Mutating a nanobody against a bacterial cupin domain protein

The target was a bacterial protein containing a cupin domain, a fold built around a small barrel of beta strands. The site addressed by the binder combined aromatic side chains on the strands with polar and charged residues in the neighbouring loops. The binder was a nanobody of 125 residues. Nothing was tested at the bench: all structures and all changes in binding described here are a model's predictions.

Target sequence: MNIFRLQQLTAEQAAGGRRYLEFLRASSLSAGLYVLPVSAIDTQQPHTEDEVYYVVQGRGMVQVASENRAIEPGTTIFVPARVAHRFHTITEELVLLVFFAPAEGSRAAS

Starting nanobody: QVQLQESGGGLVQAGGSLRLSCAASGGTVSTLAMGWFRQAPGKEREFVAASSRNGGSTYYADSVRGRFTISRDNAKNTVYLEMNSLKPEDTAVYYCAANRTNHLDYTVPREYIFWGQGTQVTVSS

The predicted pose of the binder on its target:
């Protein structure tokens, strides 16, 4: 049984120093913790899988295709496969849970 | 589990060209964000070039833009760094690096999880 606690994930992400910490990978889904500091530039590229973000902490904006929306803790965002998106105008450090279906990158070669 | 092995380094005269290869095993390069870094003696590892998964976007350090090209051959599970118009200051050990996610700052070495052992490039004047 794999249990993932936010405090432990956050500590691991901080210790590793990477913006993104993948903590779960199966064929049908993957999950990670994505941390963006205030004023960070989100340089991510469209991914080949459907994606859901959940905002754990922080405040900023998200652009999905041509639409922009303010985000705050408790916000859930669905981004369809291959749709360009980015977080921007980050005024409080963003801590995001990220879920892919299927696992991130698994459809990249097709 | 992803393992990376660089090759193609060597000695070349200034103005010359060289192509580095980064062969992957235990993973598929098309599903990886890939980066090239270099380290000269006594210096910190510096960013050279990177490619997002699927080759959708490429990034270059200002010092190599227009001279170096990152590319992929998915059939050979290999990423290349084509280096043209080489200068003595390009002399370094070149490292290939990877991560499974596109959620990274491509220019920062710490963002990458998997690393090769490096290949020496020496550019003589």
């Amino acid at each position: 049984m794999n249990i993932f606690r936010l405090q432990q994930l956050t500590a691991e992400q901080a210790a590793g120093g990477r913006r993104y910490l993948e903590f779960l990978r199966a064929s049908s889904l993957s999950a990670g913790l994505y941390v963006l500091p205030v004023s960070a530039i989100d340089t991510q590229q469209p991914h080949t899988e459907d994606e859901v973000y959940y905002v754990v902490q922080g405040r900023g904006m998200v652009q999905v295709a041509s639409e922009n929306r303010a985000i705050e803790p408790g916000t859930t965002i669905f981004v369809p496969a291959r749709v360009a998106h980015r977080f921007h105008t980050i005024t409080e450090e963003l801590v995001l849970l990220v879920f892919f279906a299927p696992a991130e990158g698994s459809r990249a070669a097709s | 589990q992803v393992q990376l092995q660089e090759s193609g380094g060597g000695l070349v005269q200034a103005g010359g060209s060289l192509r580095l290869s980064c062969a992957a095993s235990g993973g598929t390069v098309s599903t990886l964000a890939m980066g090239w870094f270099r380290q000269a003696p006594g210096k910190e590892r510096e960013f050279v070039a990177a490619s997002s998964r699927n080759g959708g976007s490429t990034y270059y350090a200002d010092s190599v833009r227009g001279r170096f090209t990152i590319s992929r051959d998915n059939a050979k599970n290999t990423v290349y760094l084509e280096m043209n118009s080489l200068k003595p200051e390009d002399t370094a050990v070149y490292y290939c690096a990877a991560n499974r996610t596109n959620h990274l700052d491509y220019t920062v070495p710490r963002e990458y999880i998997f690393w090769g052992q490096g290949t020496q490039v020496t550019v003589s004047s």

Residues are numbered sequentially along each chain, not by an antibody scheme. In the starting complex, the nanobody's CDR3 loop ran past the target's A15 to Y20 and T43 to Q45 segments and reached its strand residues Y34, Y53 and F100. CDR2 met the target's Q45 and E104, and CDR1 touched its G105. Each mutant carried a single new mutation and was compared with the template, meaning the best design up to that point.

1. The mutation D105K, in CDR3, gave a predicted loss. The binder's aspartate had only grazed the target's R19 and T43, and with lysine in its place the complex could not be modelled reliably. Such light contact does little to explain the result, but the mutation put a positive charge near an arginine, and repulsion may have contributed. The starting design remained the template.

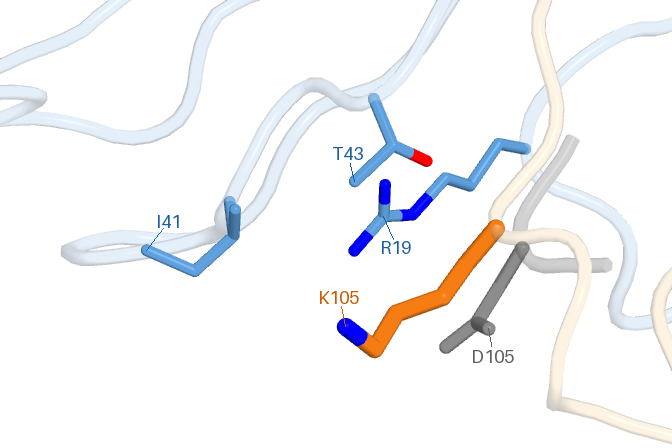
D105K beside target R19, I41 and T43, with the old side chain in gray, the new one in orange and the target's residues in blue. In every panel, a dashed line is a polar contact in that particular model; the text follows the consensus of the predictions, so the two can differ.

2. A33Y, in CDR1, brought a predicted gain. The alanine had made no consistent contact with the target, and the much larger tyrosine just reached the target's Q45. Contacts also appeared elsewhere: the binder's Y59 now lay against Q45, and its N102 formed a hydrogen bond to the Q45 backbone. Since the new ring touched the target so lightly, it may have acted indirectly, by settling its neighbours around this glutamine. The mutant became the template.

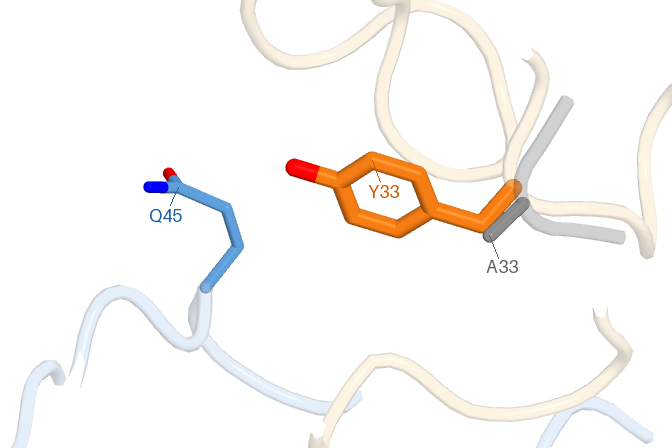
A33Y and target Q45.

3. The CDR3 mutant I113E scored below the template. Isoleucine had rested against the target's R18, and glutamate did the same without forming a salt bridge. An acid beside an arginine looks attractive, but arginine also offers a hydrocarbon stem, which the nonpolar isoleucine may have suited better. I113 was retained.

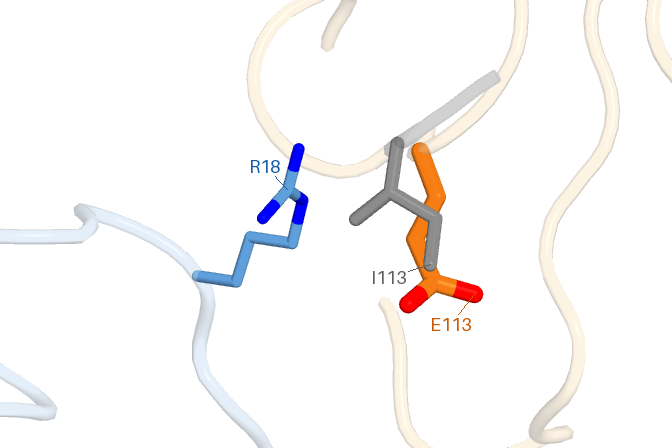
I113E and target R18.

4. With V29I, in CDR1, predicted binding was essentially unchanged. Neither valine nor isoleucine made lasting contact with the target. A conservative addition of one carbon away from the interface had little to act on, and the template kept V29.

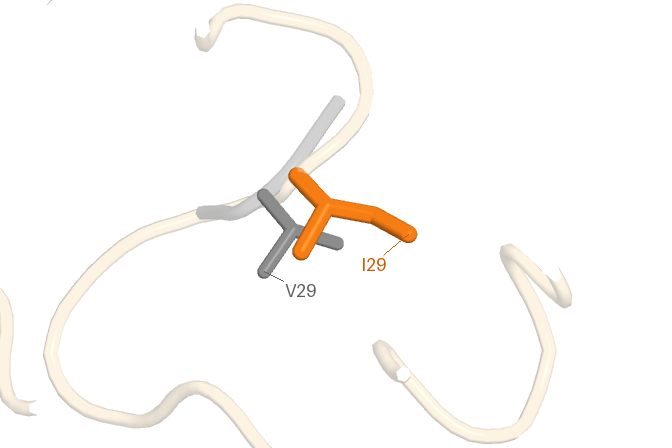
V29I, with no target residue near enough to be drawn.

5. H103V, in CDR3, produced a large predicted loss. The binder's histidine had sat among the target's Y20, Y34, H47 and F100, and had formed hydrogen bonds with Q44, E51 and Y53. The valine mutant had no dependable binding arrangement. Valine is short and branches right next to the backbone, so it probably could not reach far enough into this largely aromatic pocket. The mutation was discarded.

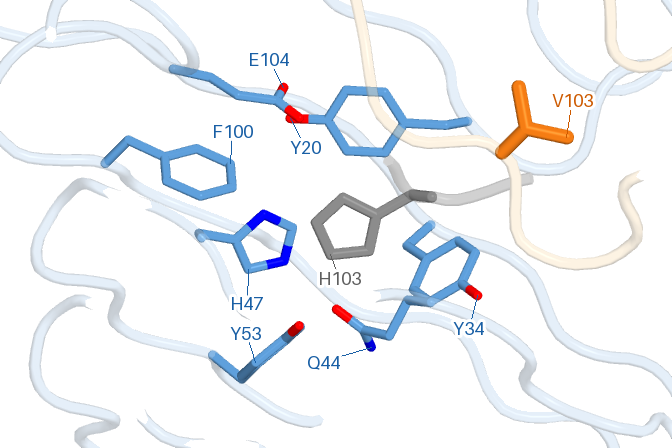
H103V laid onto the template's pose, with target Y20, Y34, Q44, H47, Y53, F100 and E104.

6. The CDR2 mutant N54D scored about level with the template. Asparagine had touched A108, near the target's C terminus, and formed a hydrogen bond to its backbone, whereas aspartate kept no regular contact. Because these interactions vanished at no clear cost, they seem to have added little. The template was unchanged.

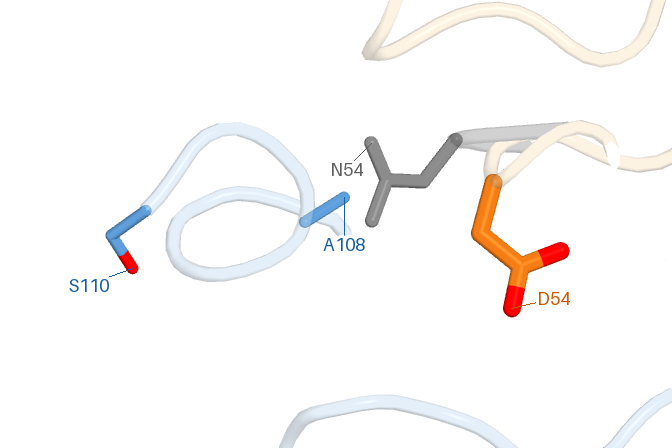
N54D with target A108 and S110.

7. H103S scored far below the template. The histidine's contacts with the target's aromatic rings and with Q44, E51 and Y53 gave way to a complex whose geometry was uncertain. Serine can form hydrogen bonds, but it is even smaller than valine and would presumably have left most of the pocket empty. A polar group was not enough at this position, and H103 stayed.

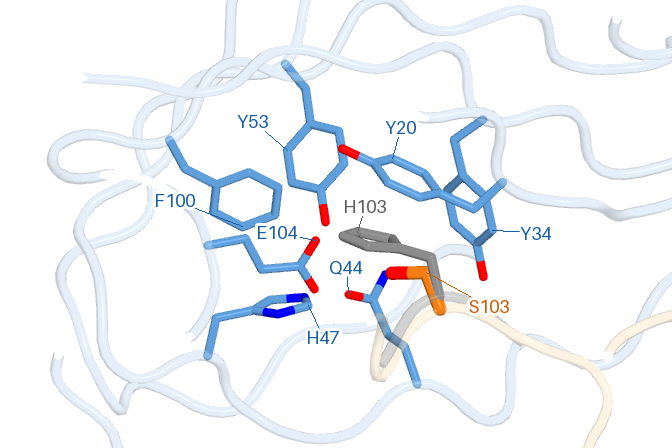
H103S with target Y20, Y34, Q44, H47, Y53, F100 and E104.

8. A large predicted loss followed the CDR3 mutation E111Y. The glutamate had lain against the target's R19 and formed a hydrogen bond to its backbone. With tyrosine, the nanobody could not be placed with confidence. A carboxylate is a good acceptor for a backbone NH and complements an arginine-rich loop, and a bulky neutral ring probably could fill neither role. E111 was kept.

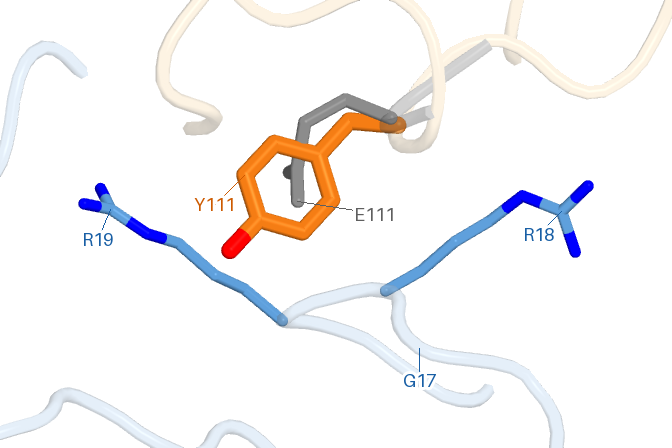
E111Y laid onto the template's pose, with target G17, R18 and R19.

9. Y106L, also in CDR3, fell far below the template in predicted binding. The tyrosine had leaned on the target's T43, and the leucine mutant yielded no trustworthy complex. This modest contact hardly accounts for so large an effect. The ring may also have supported the shape of CDR3 in a way that leucine could not. The mutation was not carried forward.

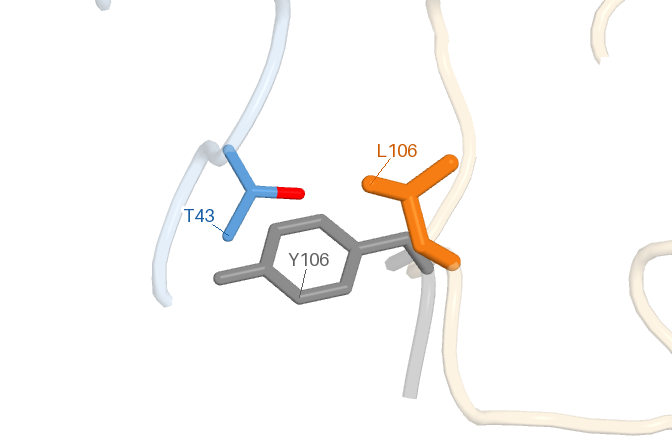
Y106L and target T43.

10. D105I led to a large predicted loss. In the current template, which carried Y33, the binder's D105 lay against the target's R19 and formed a salt bridge with it. Isoleucine cannot pair with a charge or form side-chain hydrogen bonds, and no reliable binding geometry emerged for the mutant. Together with the lysine result, this suggested that R19 favored an acidic partner here. The template kept its aspartate.

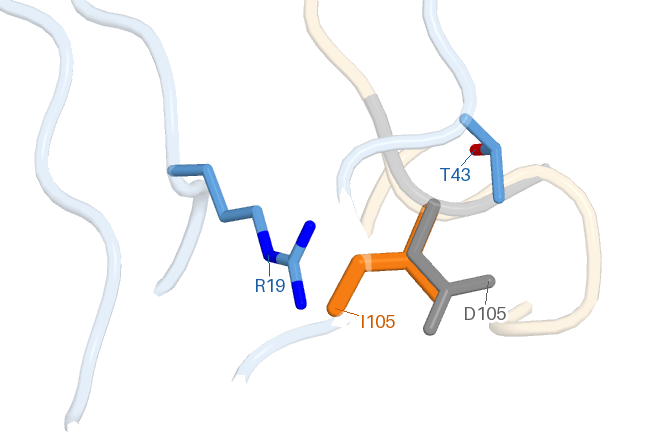
D105I with target R19 and T43.

11. The CDR3 mutant L104Q scored far below the template. The binder's L104 had formed a hydrogen bond to the target's T43 through its own backbone, and after the mutation the position of the nanobody was uncertain. Glutamine has the same backbone groups, so the contacts do not explain the loss. One possibility is that the nonpolar side chain helped to hold the loop in shape. L104 was retained.

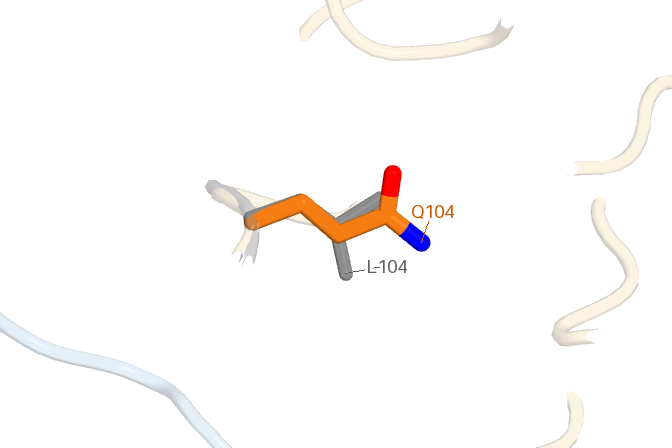
L104Q, with no target residue close enough to be shown.

12. S57R, in CDR2, made no appreciable difference to predicted binding. Serine had both touched the target's Q45 and formed a hydrogen bond with it, while arginine kept only the touch. The position tolerated a much longer, charged side chain, which suggests that it had room to spare and that its hydrogen bond was not critical. S57 stayed in the template.

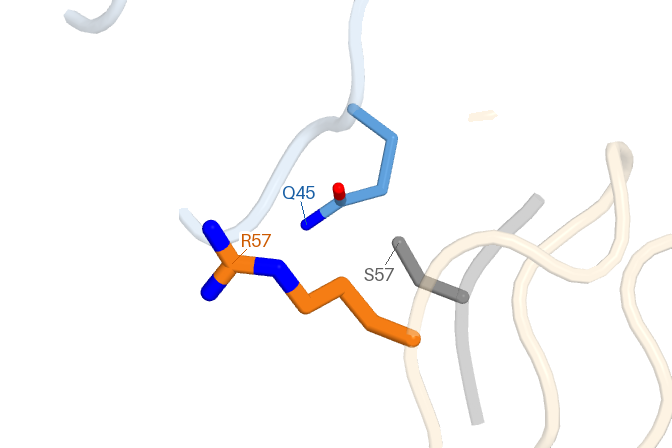
S57R and target Q45.

13. The CDR3 mutant N102D scored above the template. Asparagine had formed hydrogen bonds to the backbone of the target's Q45 and P46, rested against H47, and bonded through its own backbone to the target's E104. Aspartate kept the Q45 bond and the H47 contact, and added a hydrogen bond to H47 and a contact with Q44. Against this, the bonds to P46 and E104 disappeared, and the new negative charge lay close to that of E104. The binder also lost the packing of Y59 against Q45 and the backbone bond from L104 to T43. A carboxylate is a strong acceptor for a histidine NH, and this pairing may have outweighed those costs. The mutant, now carrying Y33 and D102, became the template.

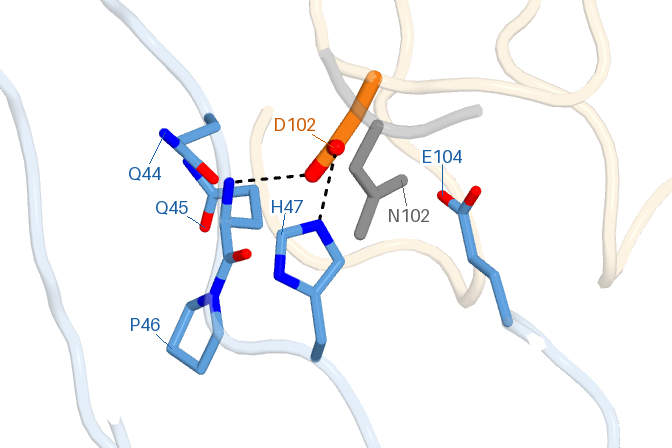
N102D with target Q44, Q45, P46, H47 and E104.

14. For D105Q, the result was a predicted loss. Glutamine still lay against the target's R19, but a neutral hydrogen bond replaced the salt bridge. Elsewhere the binder's S57 picked up a contact with Q45, which did not make up the difference. Basic, nonpolar and neutral polar replacements had now all scored below aspartate, pointing to the negative charge as the useful feature. D105 was retained.

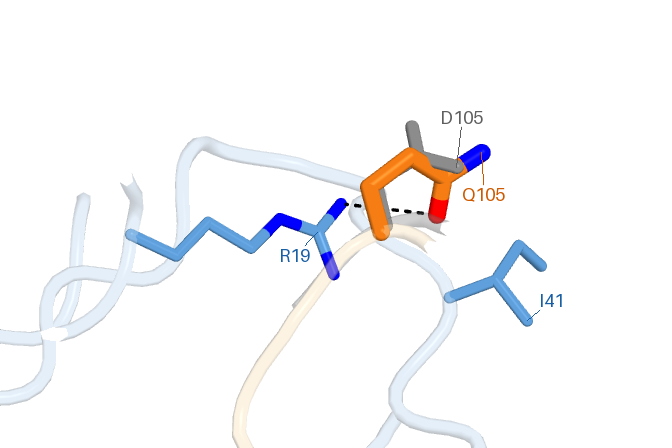
D105Q with target R19 and I41.

15. Y112E, in CDR3, caused a large predicted loss. The tyrosine had only brushed the target's R18, yet the glutamate mutant could not be assigned a convincing position on the target. Direct contacts do not account for this. The ring may have braced CDR3 against the rest of the nanobody, a job for which a flexible acid is poorly suited. Y112 stayed.

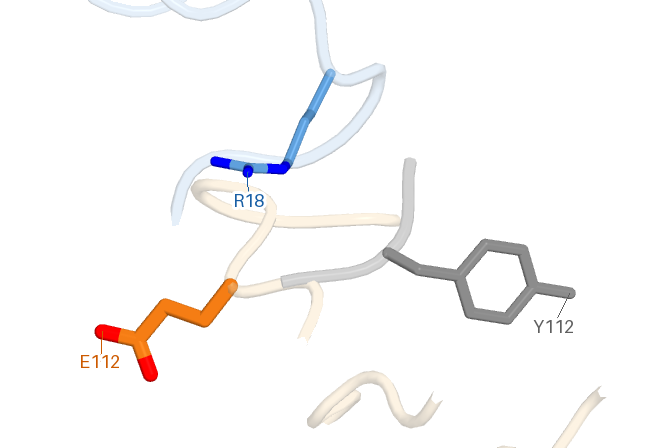
Y112E laid onto the template's pose, with target R18.

16. The mutant H103L scored far above the template. In that template, histidine had touched the target's Y20, Y34 and F100 and formed hydrogen bonds with Q44, E51 and Y53. Leucine nestled against Y20, Y34 and Q44 and made none of those bonds. The binder's D102 also no longer lay close to the like charge of the target's E104, and its Y106 ceased to press on T43. Burying a polar ring means stripping water from it, and the histidine's hydrogen bonds may not have repaid that cost. Leucine plausibly offered a similar reach with a nonpolar surface suited to the tyrosine rings, and the eased repulsion at D102 may have helped. This mutant became the template.

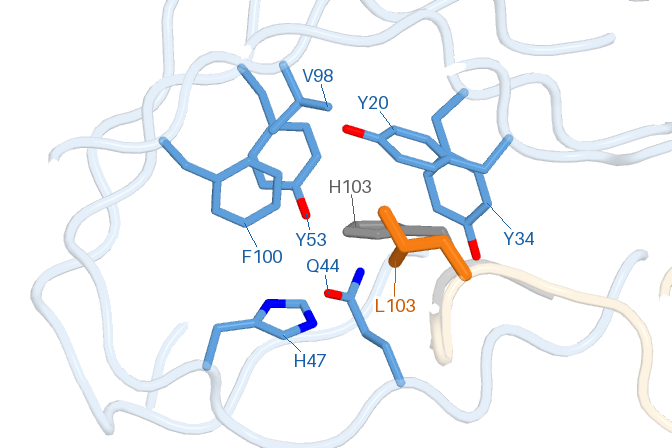
H103L with target Y20, Y34, Q44, H47, Y53, V98 and F100.

17. L103V gave a large predicted loss. Leucine's contacts with the target's Y20, Y34 and Q44 were exchanged for a complex that could not be defined with confidence, as had happened when valine replaced histidine. Both leucine and valine are nonpolar, so hydrophobicity alone did not suffice. Leucine's extra carbon, and its branch point farther from the backbone, probably supplied the necessary reach. L103 was kept.

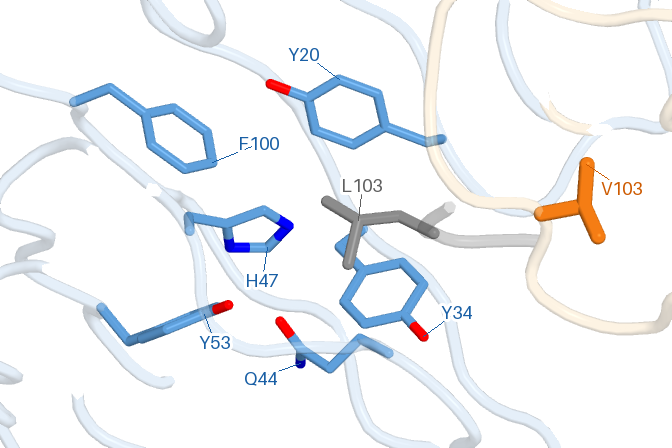
L103V laid onto the template's pose, with target Y20, Y34, Q44, H47, Y53 and F100.

18. L103W likewise scored far below the template. Where leucine had fitted against the target's Y20, Y34 and Q44, tryptophan left the binding arrangement unresolved. Its rigid double ring was probably too big for the space. With serine and valine apparently too small, the pocket seemed to admit only a side chain of middling size, and leucine remained in place.

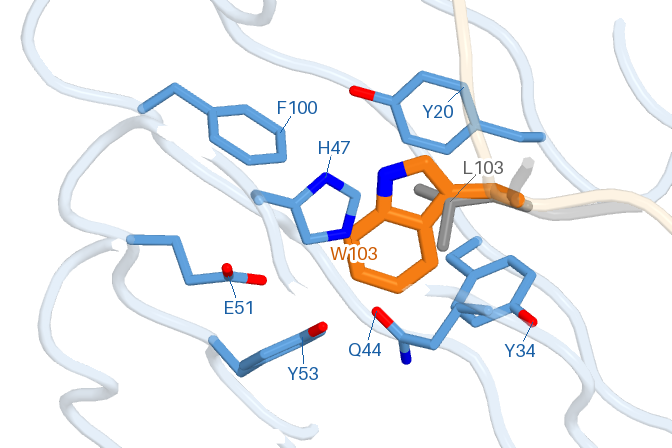
L103W with target Y20, Y34, Q44, H47, E51, Y53 and F100.

19. Y106R ended in a large predicted loss. In this template the tyrosine only skimmed the target's T43, and arginine made fuller contact with it. The binder's Y59 gained a hydrogen bond to Q45, but its D102 again lay near the like charge of the target's E104. That repulsion is an incomplete explanation, since leucine at 106 had also fared badly. Both results fit the idea that the tyrosine mattered more for shaping CDR3 than for touching T43. The template was unchanged.

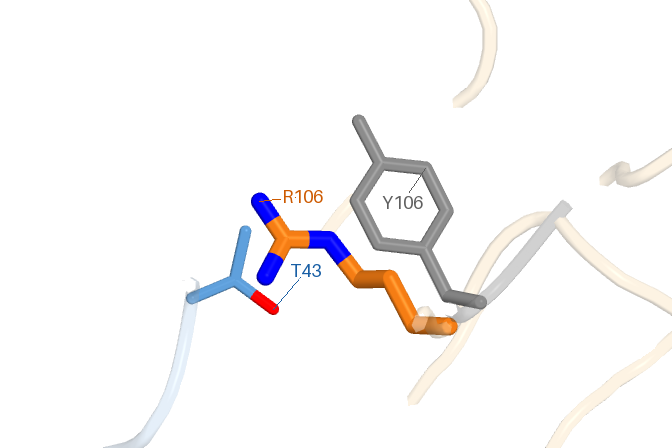
Y106R and target T43.

The best design overall was the template produced by mutant 16, which combined A33Y, N102D and H103L. It scored far above the starting nanobody, and its interface was predicted with confidence.

Final nanobody: QVQLQESGGGLVQAGGSLRLSCAASGGTVSTLYMGWFRQAPGKEREFVAASSRNGGSTYYADSVRGRFTISRDNAKNTVYLEMNSLKPEDTAVYYCAANRTDLLDYTVPREYIFWGQGTQVTVSS

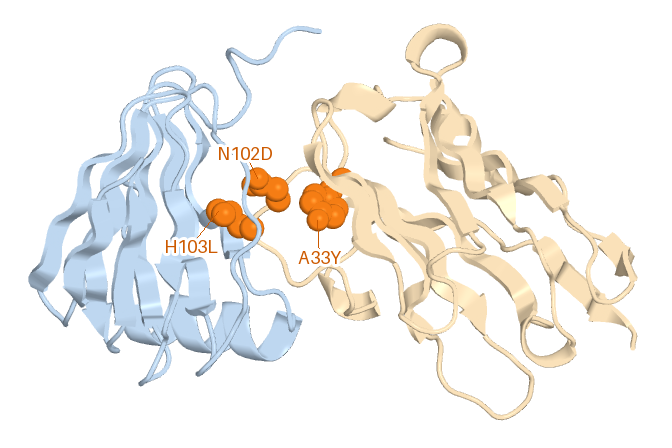
The whole final complex, with the target in pale blue, the binder in pale orange and the side chains that differ from the start as orange spheres.

For this target, the predictions favored an interface carried mainly by CDR3. At its centre they favored a medium-sized nonpolar side chain, leucine at binder position 103, against the target's Y20, Y34 and Q44. Beside it, aspartate at 102 paired with the target's H47 and the Q45 backbone. Along the target's arginine-rich loop, they favored aspartate at 105 for a salt bridge with R19, glutamate at 111 for a bond to the R19 backbone, and isoleucine at 113 against R18. Tyrosine was preferred to alanine at 33 in CDR1, perhaps for an indirect effect. The final interface also included the binder's R53 paired with the target's E104, T101 against Y20, and R110 bonded to the backbone of A15, G16 and R18, although these positions were never varied.

The predictions disfavored short or very bulky side chains at 103, removal of the acids at 105 and 111, and adding an acid at 112 or 113 merely because R18 was close. They also favored leaving the binder's L104, Y106 and Y112 in place, since each was costly to replace despite little direct contact with the target. The mutations tried at 29, 54 and 57 offered no predicted advantage.